# Mutating a minibinder against a BrnT family toxin

The target is a BrnT family toxin from Actinomycetes, possibly one domain of the full protein. Its binding site consists mostly of strands and loops.

Target sequence: MGYEWAPSLLDKLAGIEAYEVRQVLEEKRPRLPRPAVGGDGVQVLTVWGRTRAGRRLIVVLRPTDNDLDWLIVGAREMTADQAAEYDRWEADRG

Starting binder, 92 residues: MKKEKIELAKKLLFAIAWLYMILEFDDPSEKQEKGKNFLKEMASKIIRFLKDGDVEIDIDEEKFKEVFKDLPKEELKKILKVYKKLKKLQEQ

Predicted starting complex, target first:
């Protein structure tokens, strides 16, 4: 499973570093994959997770045409409500 | 045949990719690896259909239900509904 950056996304990541996105996607901390609908009505996959420093991010993915590879199309910090939901999910793992 | 089949195949591929991520993020096990291999086979057929259009997409529904028996039933039904609709269109 591989990840590719959407064109020009790195220029649009306000306050989030590329290495933080990779930490969420590729390191073995709890990760919650959830389907969602983007602003254009297109289905996306979100990955909710923590960076190594504990920062709560939602990474937005679209499938590519290859071997279940993913295109990274966005990333943002969780809102307070999202963080509360994620923390409950993370605490209930077990 | 056309736009509707393509859209349903893309929906199905998305669902397969999502289920693959669920398994990939879970702890390693023999059951997990068998499920991932099953999903890769399904995805391969869908990708070939999207490229060539002459490939029948044929999913072992009983194996799918067994592999994902712990998935919420509503999610399982949504995925199988997309597959069945696509299958119906292929038979025309």
């Amino acid at each position: 499973m591989g990840y590719e950056w959407a064109p020009s996304l790195l220029d649009k990541l306000a306050g989030i570093e590329a290495y933080e996105v990779r930490q969420v996607l590729e390191e073995k901390r709890p990760r919650l994959p959830r389907p969602a609908v983007g602003g254009d009505g297109v289905q996306v996959l979100t990955v909710w997770g923590r960076t190594r420093a504990g920062r709560r991010l939602i990474v937005v993915l679209r499938p590519t045409d290859n071997d279940l590879d993913w295109l990274i199309v966005g990333a943002r910090e969780m809102t307070a409500d999202q963080a509360a939901e994620y923390d409950r999910w993370e605490a209930d793992r077990g | 045949m056309k736009k509707e089949k393509i859209e349903l195949a893309k929906k199905l591929l998305f669902a397969i990719a999502w289920l693959y991520m669920i398994l990939e993020f879970d702890d390693p096990s023999e059951k997990q690896e068998k499920g991932k291999n099953f999903l890769k086979e399904m995805a391969s057929k869908i990708i070939r259909f999207l490229k060539d259009g002459d490939v029948e997409i044929d999913i072992d529904e009983e194996k799918f239900k067994e592999v994902f028996k712990d998935l919420p039933k509503e999610e399982l039904k949504k995925i199988l509904k997309v597959y069945k609709k696509l299958k119906k269109l292929q038979e025309q």

On the target, the strands present P33, P35, L45, V47, P63 and W70, while the loops supply M1, R31 and the stretch from T64 to L68. All structures and binding outcomes here are computed, and none is measured.

Every mutation is in the binder. Each mutant is built from and compared with the reference, the best design so far.

## F14R + F25Q

Q: What happens when two phenylalanines in helix 1 become polar?

A: The predicted effect is strongly negative, and no reliable pose emerges. Binder F14 lies against target P35, Q43, V44, L45 and P63, and binder F25 against target R31, P33 and V47. These largely nonpolar patches probably suit arginine and glutamine poorly, though the mutations cannot be judged separately.

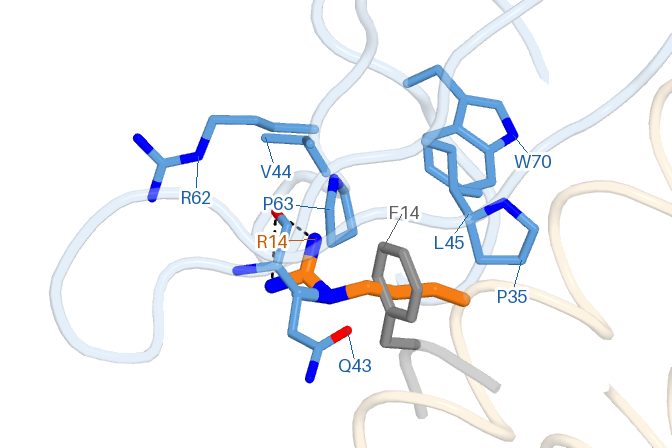
F14R near target P35, L45 and P63, with the old side chain gray, the new one orange and target residues blue. Throughout, dashed lines are the polar contacts of just the one model drawn; the description keeps to bonds found in a majority of the models.

## W18L

Q: How does leucine compare with tryptophan in helix 1?

A: Computed binding goes down. W18 covers target P33, P35 and L45 and hydrogen-bonds to the P33 backbone. Leucine reaches only P35, so it seems too small for this patch.

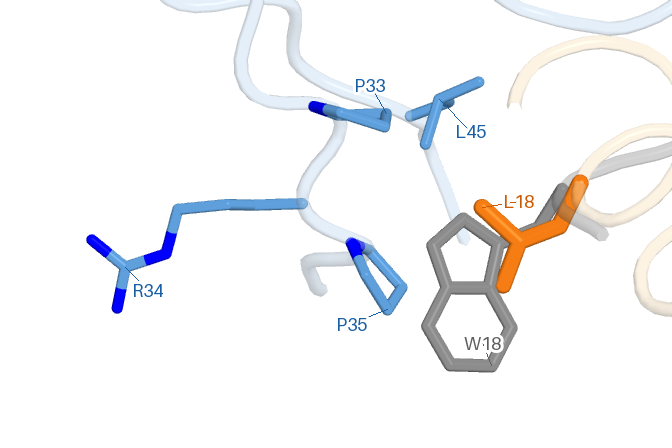
W18L with target P33, P35 and L45.

## A17L

Q: What does a larger side chain do at helix 1 position 17?

A: It is expected to enhance affinity. Alanine touches only target W70, whereas leucine also reaches P63, plausibly filling spare nonpolar space. Elsewhere, binder K40 replaces A43 against target L68, and binder E24 leaves target M1. This mutant becomes the reference.

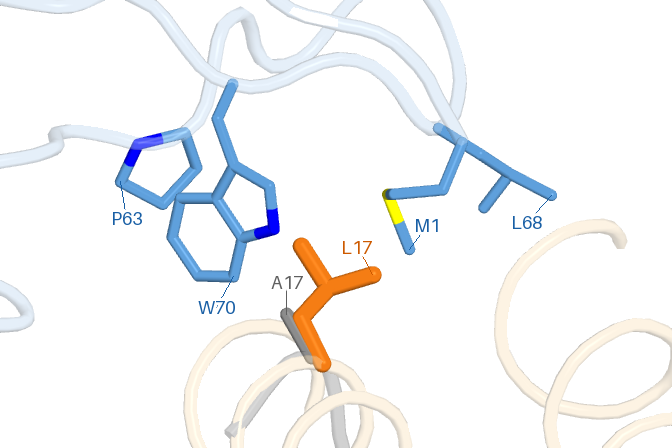
A17L with target P63 and W70.

## W18I + I22L

Q: How do two aliphatic replacements in helix 1 fare?

A: Computed binding drops sharply. I18 keeps target P35 but loses P33 and L45. L22 rests against target P33, which I22 only grazes, but that apparently cannot make up for the missing ring.

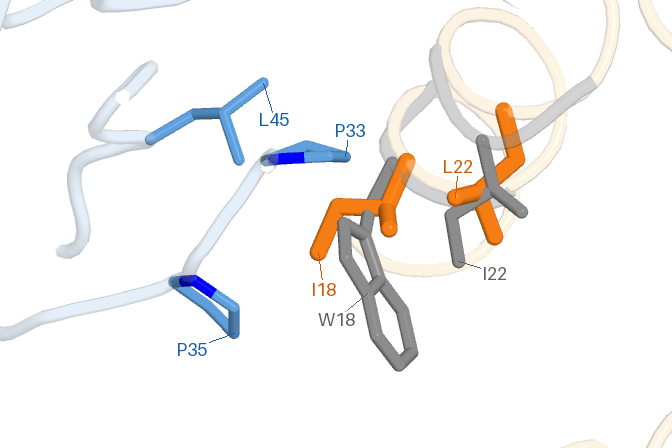
W18I + I22L with target P33, P35 and L45.

## F25H

Q: What follows from a more polar ring at position 25?

A: The predicted effect is negative, and large. Histidine hydrogen-bonds to target R31 and to the backbones of R29 and R31, but gives up the phenylalanine's contacts with P33 and V47. Nonpolar coverage seems to matter more here than added hydrogen bonds.

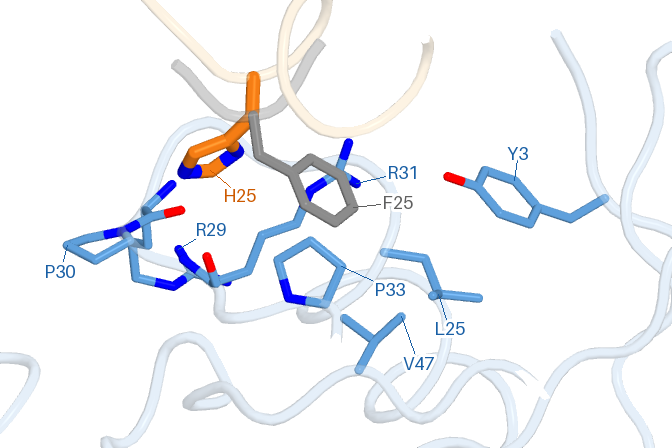
F25H with target R29, R31, P33 and V47.

## L17D

Q: What does a negative charge do at position 17?

A: It is expected to reduce affinity greatly, and the binder's placement becomes uncertain. L17 sits against target P63 and W70, where aspartate would probably shed water without finding a charged partner.

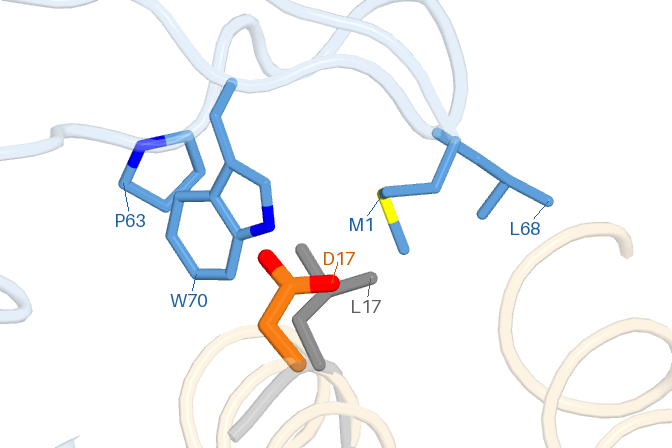
L17D, laid onto the reference pose, with target P63 and W70.

## Y20S

Q: How does serine compare with tyrosine in helix 1?

A: Computed binding goes far down. Y20 rests on target M1, which serine hardly reaches, although binder M21 picks up target L61. Methionine packs well against aromatic rings, so losing the ring is a plausible cause.

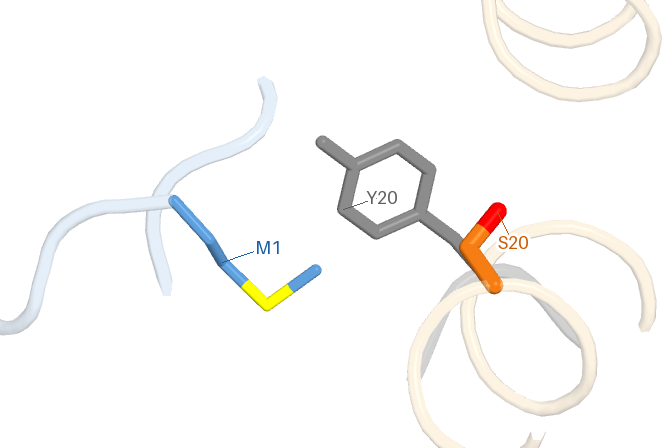
Y20S with target M1.

## Y20F + I47A

Q: What comes of removing a hydroxyl in helix 1 and shortening a side chain in helix 2?

A: The predicted effect is negative. F20 retains target M1 and adds L68, while A47 loses the isoleucine's contact with target D67. That loss may be responsible, but neither mutation is tested alone.

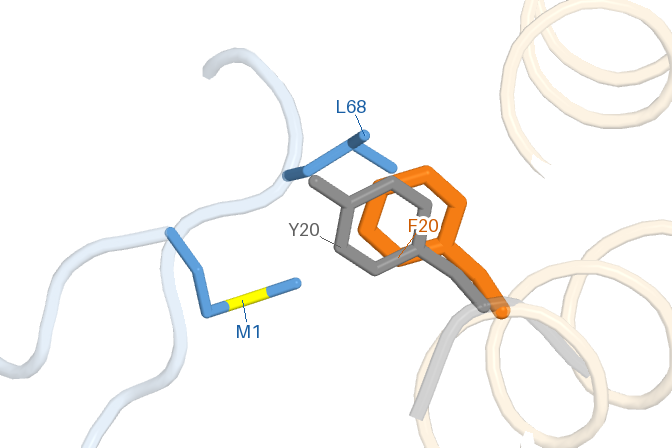
Y20F with target M1 and L68.

## L13G + Y20P

Q: How does helix 1 respond to glycine and proline?

A: Computed binding falls steeply, leaving no dependable pose. L13 has no lasting target contact, while Y20 lies on target M1. Glycine loosens helices and proline interrupts their backbone hydrogen bonds, so the binding helix itself may be disrupted.

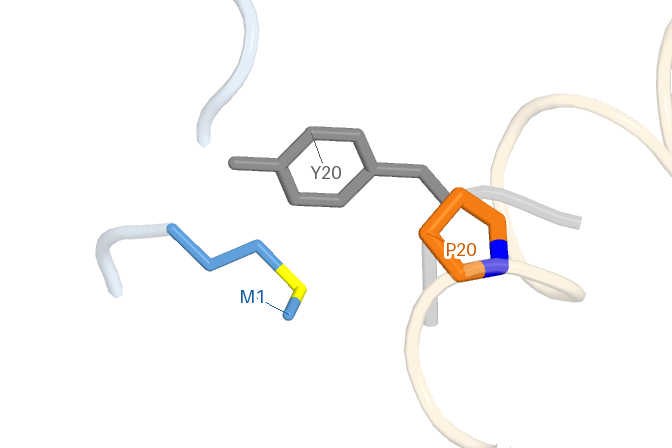
Y20P with target M1.

## W18K + M21R

Q: What about two positive charges on the binding face of helix 1?

A: A large reduction in affinity is expected, and the model cannot settle on a complex. Together, binder W18 and M21 cover target M1, P33, P35, L45 and W70. This greasy surface probably offers little to compensate for burying charges.

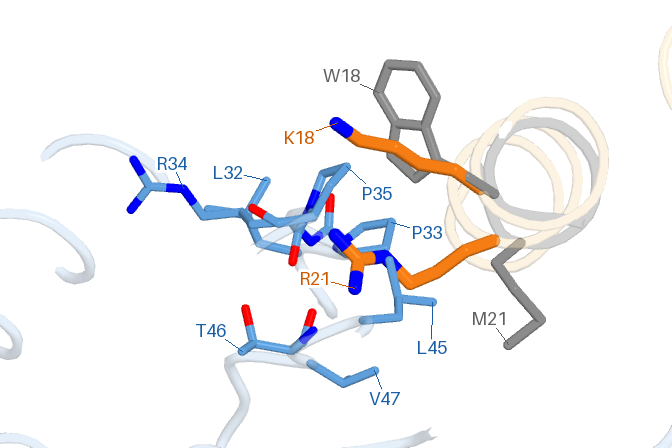
W18K + M21R, laid onto the reference pose, with target P33, P35 and L45.

## I22V + F25H

Q: How does histidine 25 fare beside a smaller residue 22?

A: The predicted effect is strongly negative. V22, like I22, only brushes target P33. H25 touches target R31 but again loses P33 and V47. Binder M21 gains a backbone hydrogen bond to target R31, while binder L17 leaves target P63. F25H alone does similar predicted harm, making it the likelier cause.

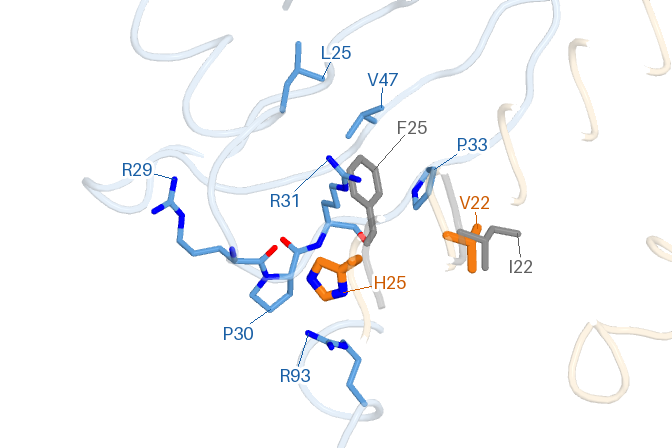
I22V + F25H with target R31, P33 and V47.

## F14M

Q: What does a flexible nonpolar side chain do at position 14?

A: Computed binding goes down sharply. Methionine keeps target Q43 and V44 but loses P35, L45 and P63. Being hydrophobic is apparently not enough, and the broad ring seems needed to span this patch.

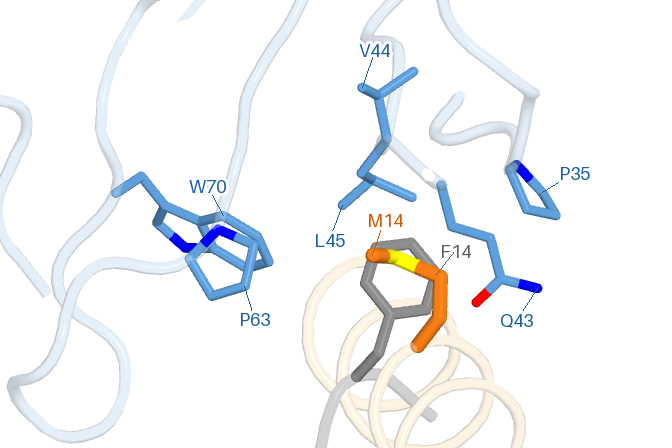
F14M with target P35, Q43, V44, L45 and P63.

## L17I + K40P

Q: What results from a leucine isomer in helix 1 and a proline in helix 2?

A: The pair is expected to reduce affinity severely, and no trustworthy pose remains. In the reference, L17 meets target P63 and W70, and K40 meets target L68. Isoleucine's branching near the backbone may fit badly, or proline may distort helix 2.

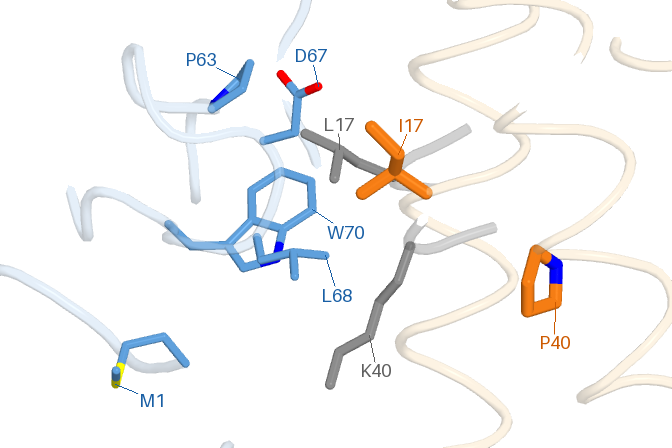
L17I + K40P with target P63, L68 and W70.

## L13K + W18Y

Q: How do a lysine and a different aromatic ring fare in helix 1?

A: Computed binding goes up. Where L13 has no stable contact, lysine hydrogen-bonds to the backbone of target T64. Y18 preserves the tryptophan's coverage of target P33, P35 and L45. Binder F14 also gains target W70, and binder I47 gains target L68. The new hydrogen bond may help, but neither mutation is isolated. Both enter the reference.

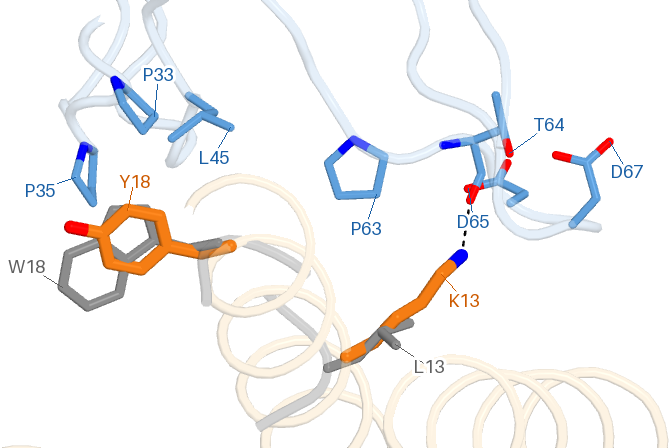
L13K + W18Y with target P33, P35, L45 and T64.

## A15L + L50M

Q: What is the effect of changing one nonpolar residue in each of helices 1 and 2?

A: The predicted effect is positive, and both mutations are carried forward. Position 15 makes no consistent target contact before or after. M50 just grazes target D65, where L50 has no lasting contact. These contacts do not explain the gain.

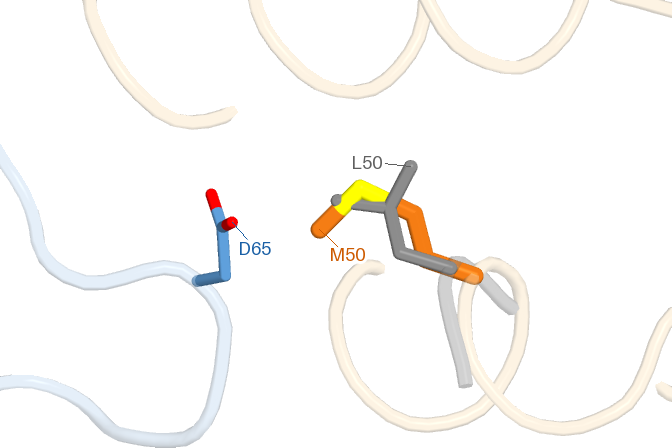
L50M with target D65.

## Y18A + F25I

Q: What happens when two rings in helix 1 become aliphatic?

A: Computed binding falls a long way. A18 keeps target L45 but loses P33 and P35, while I25 keeps target R31 and P33 but loses V47. Both probably leave nonpolar surface uncovered.

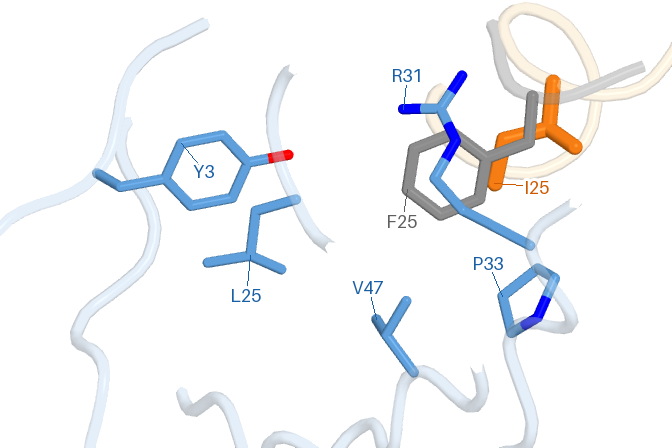
F25I with target R31, P33 and V47.

## P28R

Q: What does arginine do in the loop after helix 1?

A: The predicted effect is roughly neutral, so the reference stays. Binder P28 touches target K28, whereas arginine finds no regular partner. This contact appears to contribute little.

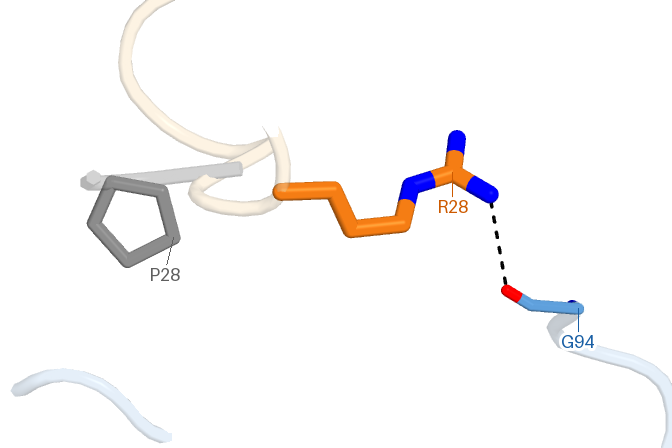
P28R near target G94, with the old binder laid onto the new pose.

## Y18R + P28Y

Q: How does arginine in helix 1 combine with tyrosine in the loop?

A: The combination is expected to reduce affinity greatly. R18 keeps target P35 and L45 but loses P33, and binder Y28 loses the proline's contact with target K28. Since P28R drops that contact with little effect, the charge on position 18's nonpolar patch is the likelier cause.

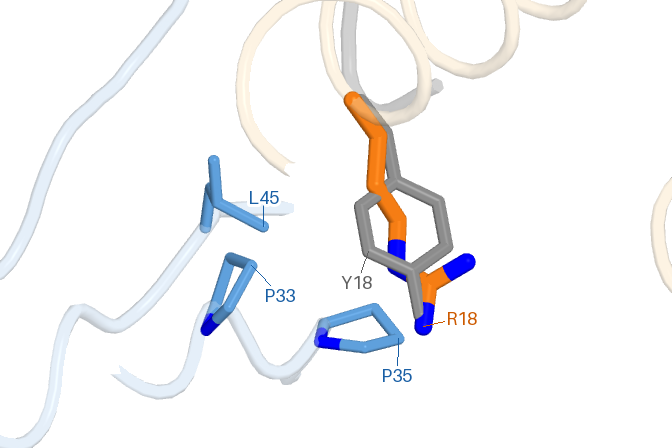
Y18R with target P33, P35 and L45.

## K13E + F14M

Q: What follows from a charge reversal beside a methionine in helix 1?

A: The predicted effect is heavily negative. K13 hydrogen-bonds to the backbones of target T64 and D67, whereas glutamate cannot donate such bonds and only skims P63. M14 loses target P35, L45 and W70. F14M alone is already very unfavorable in an earlier reference, so the share due to K13E is unclear.

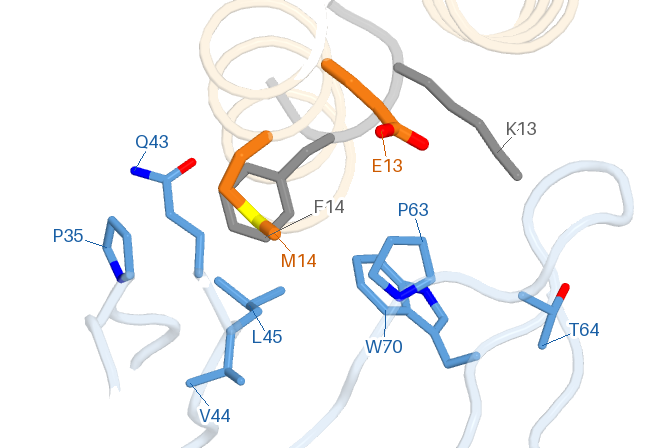
K13E + F14M with target P35, L45, T64 and W70.

## The final design

The best design carries L13K + A15L + A17L + W18Y + L50M. Its computed binding is far above that of the start, and its interface is predicted with confidence.

Final sequence: MKKEKIELAKKLKFLILYLYMILEFDDPSEKQEKGKNFLKEMASKIIRFMKDGDVEIDIDEEKFKEVFKDLPKEELKKILKVYKKLKKLQEQ

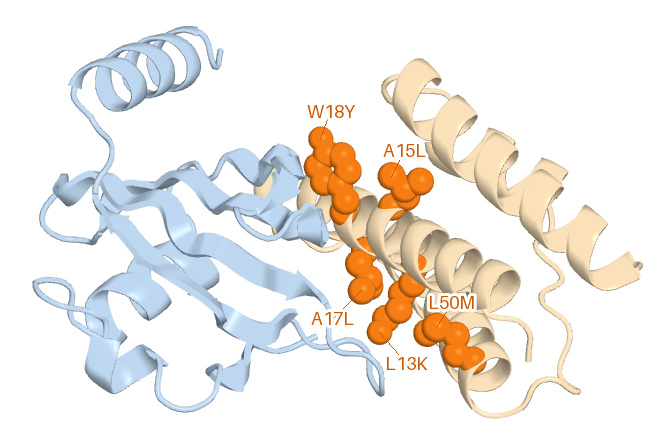
The final complex, with the target pale blue, the binder pale orange and side chains that differ from the start as orange spheres.

## What this target wants

The predictions favor a nonpolar, ring-rich face on binder helix 1. Phenylalanine suits position 14, spanning target P35, L45 and P63, and position 25, reaching target P33 and V47. Position 18 favors tyrosine or tryptophan over target P33, P35 and L45. Leucine at 17 and methionine at 21 meet target W70, though M21 is never changed alone. Position 20 appears to need a ring against target M1.

At the edge, binder K13 donates hydrogen bonds to the target's T64 and D67 backbones, and helix 2 contacts the same loop through K40, I47 and K51. Their individual contributions remain untested.

The predictions argue against charges on the nonpolar face, against replacing its rings with small, aliphatic or polar side chains, even when hydrogen bonds are gained, and probably against proline or glycine within the helices.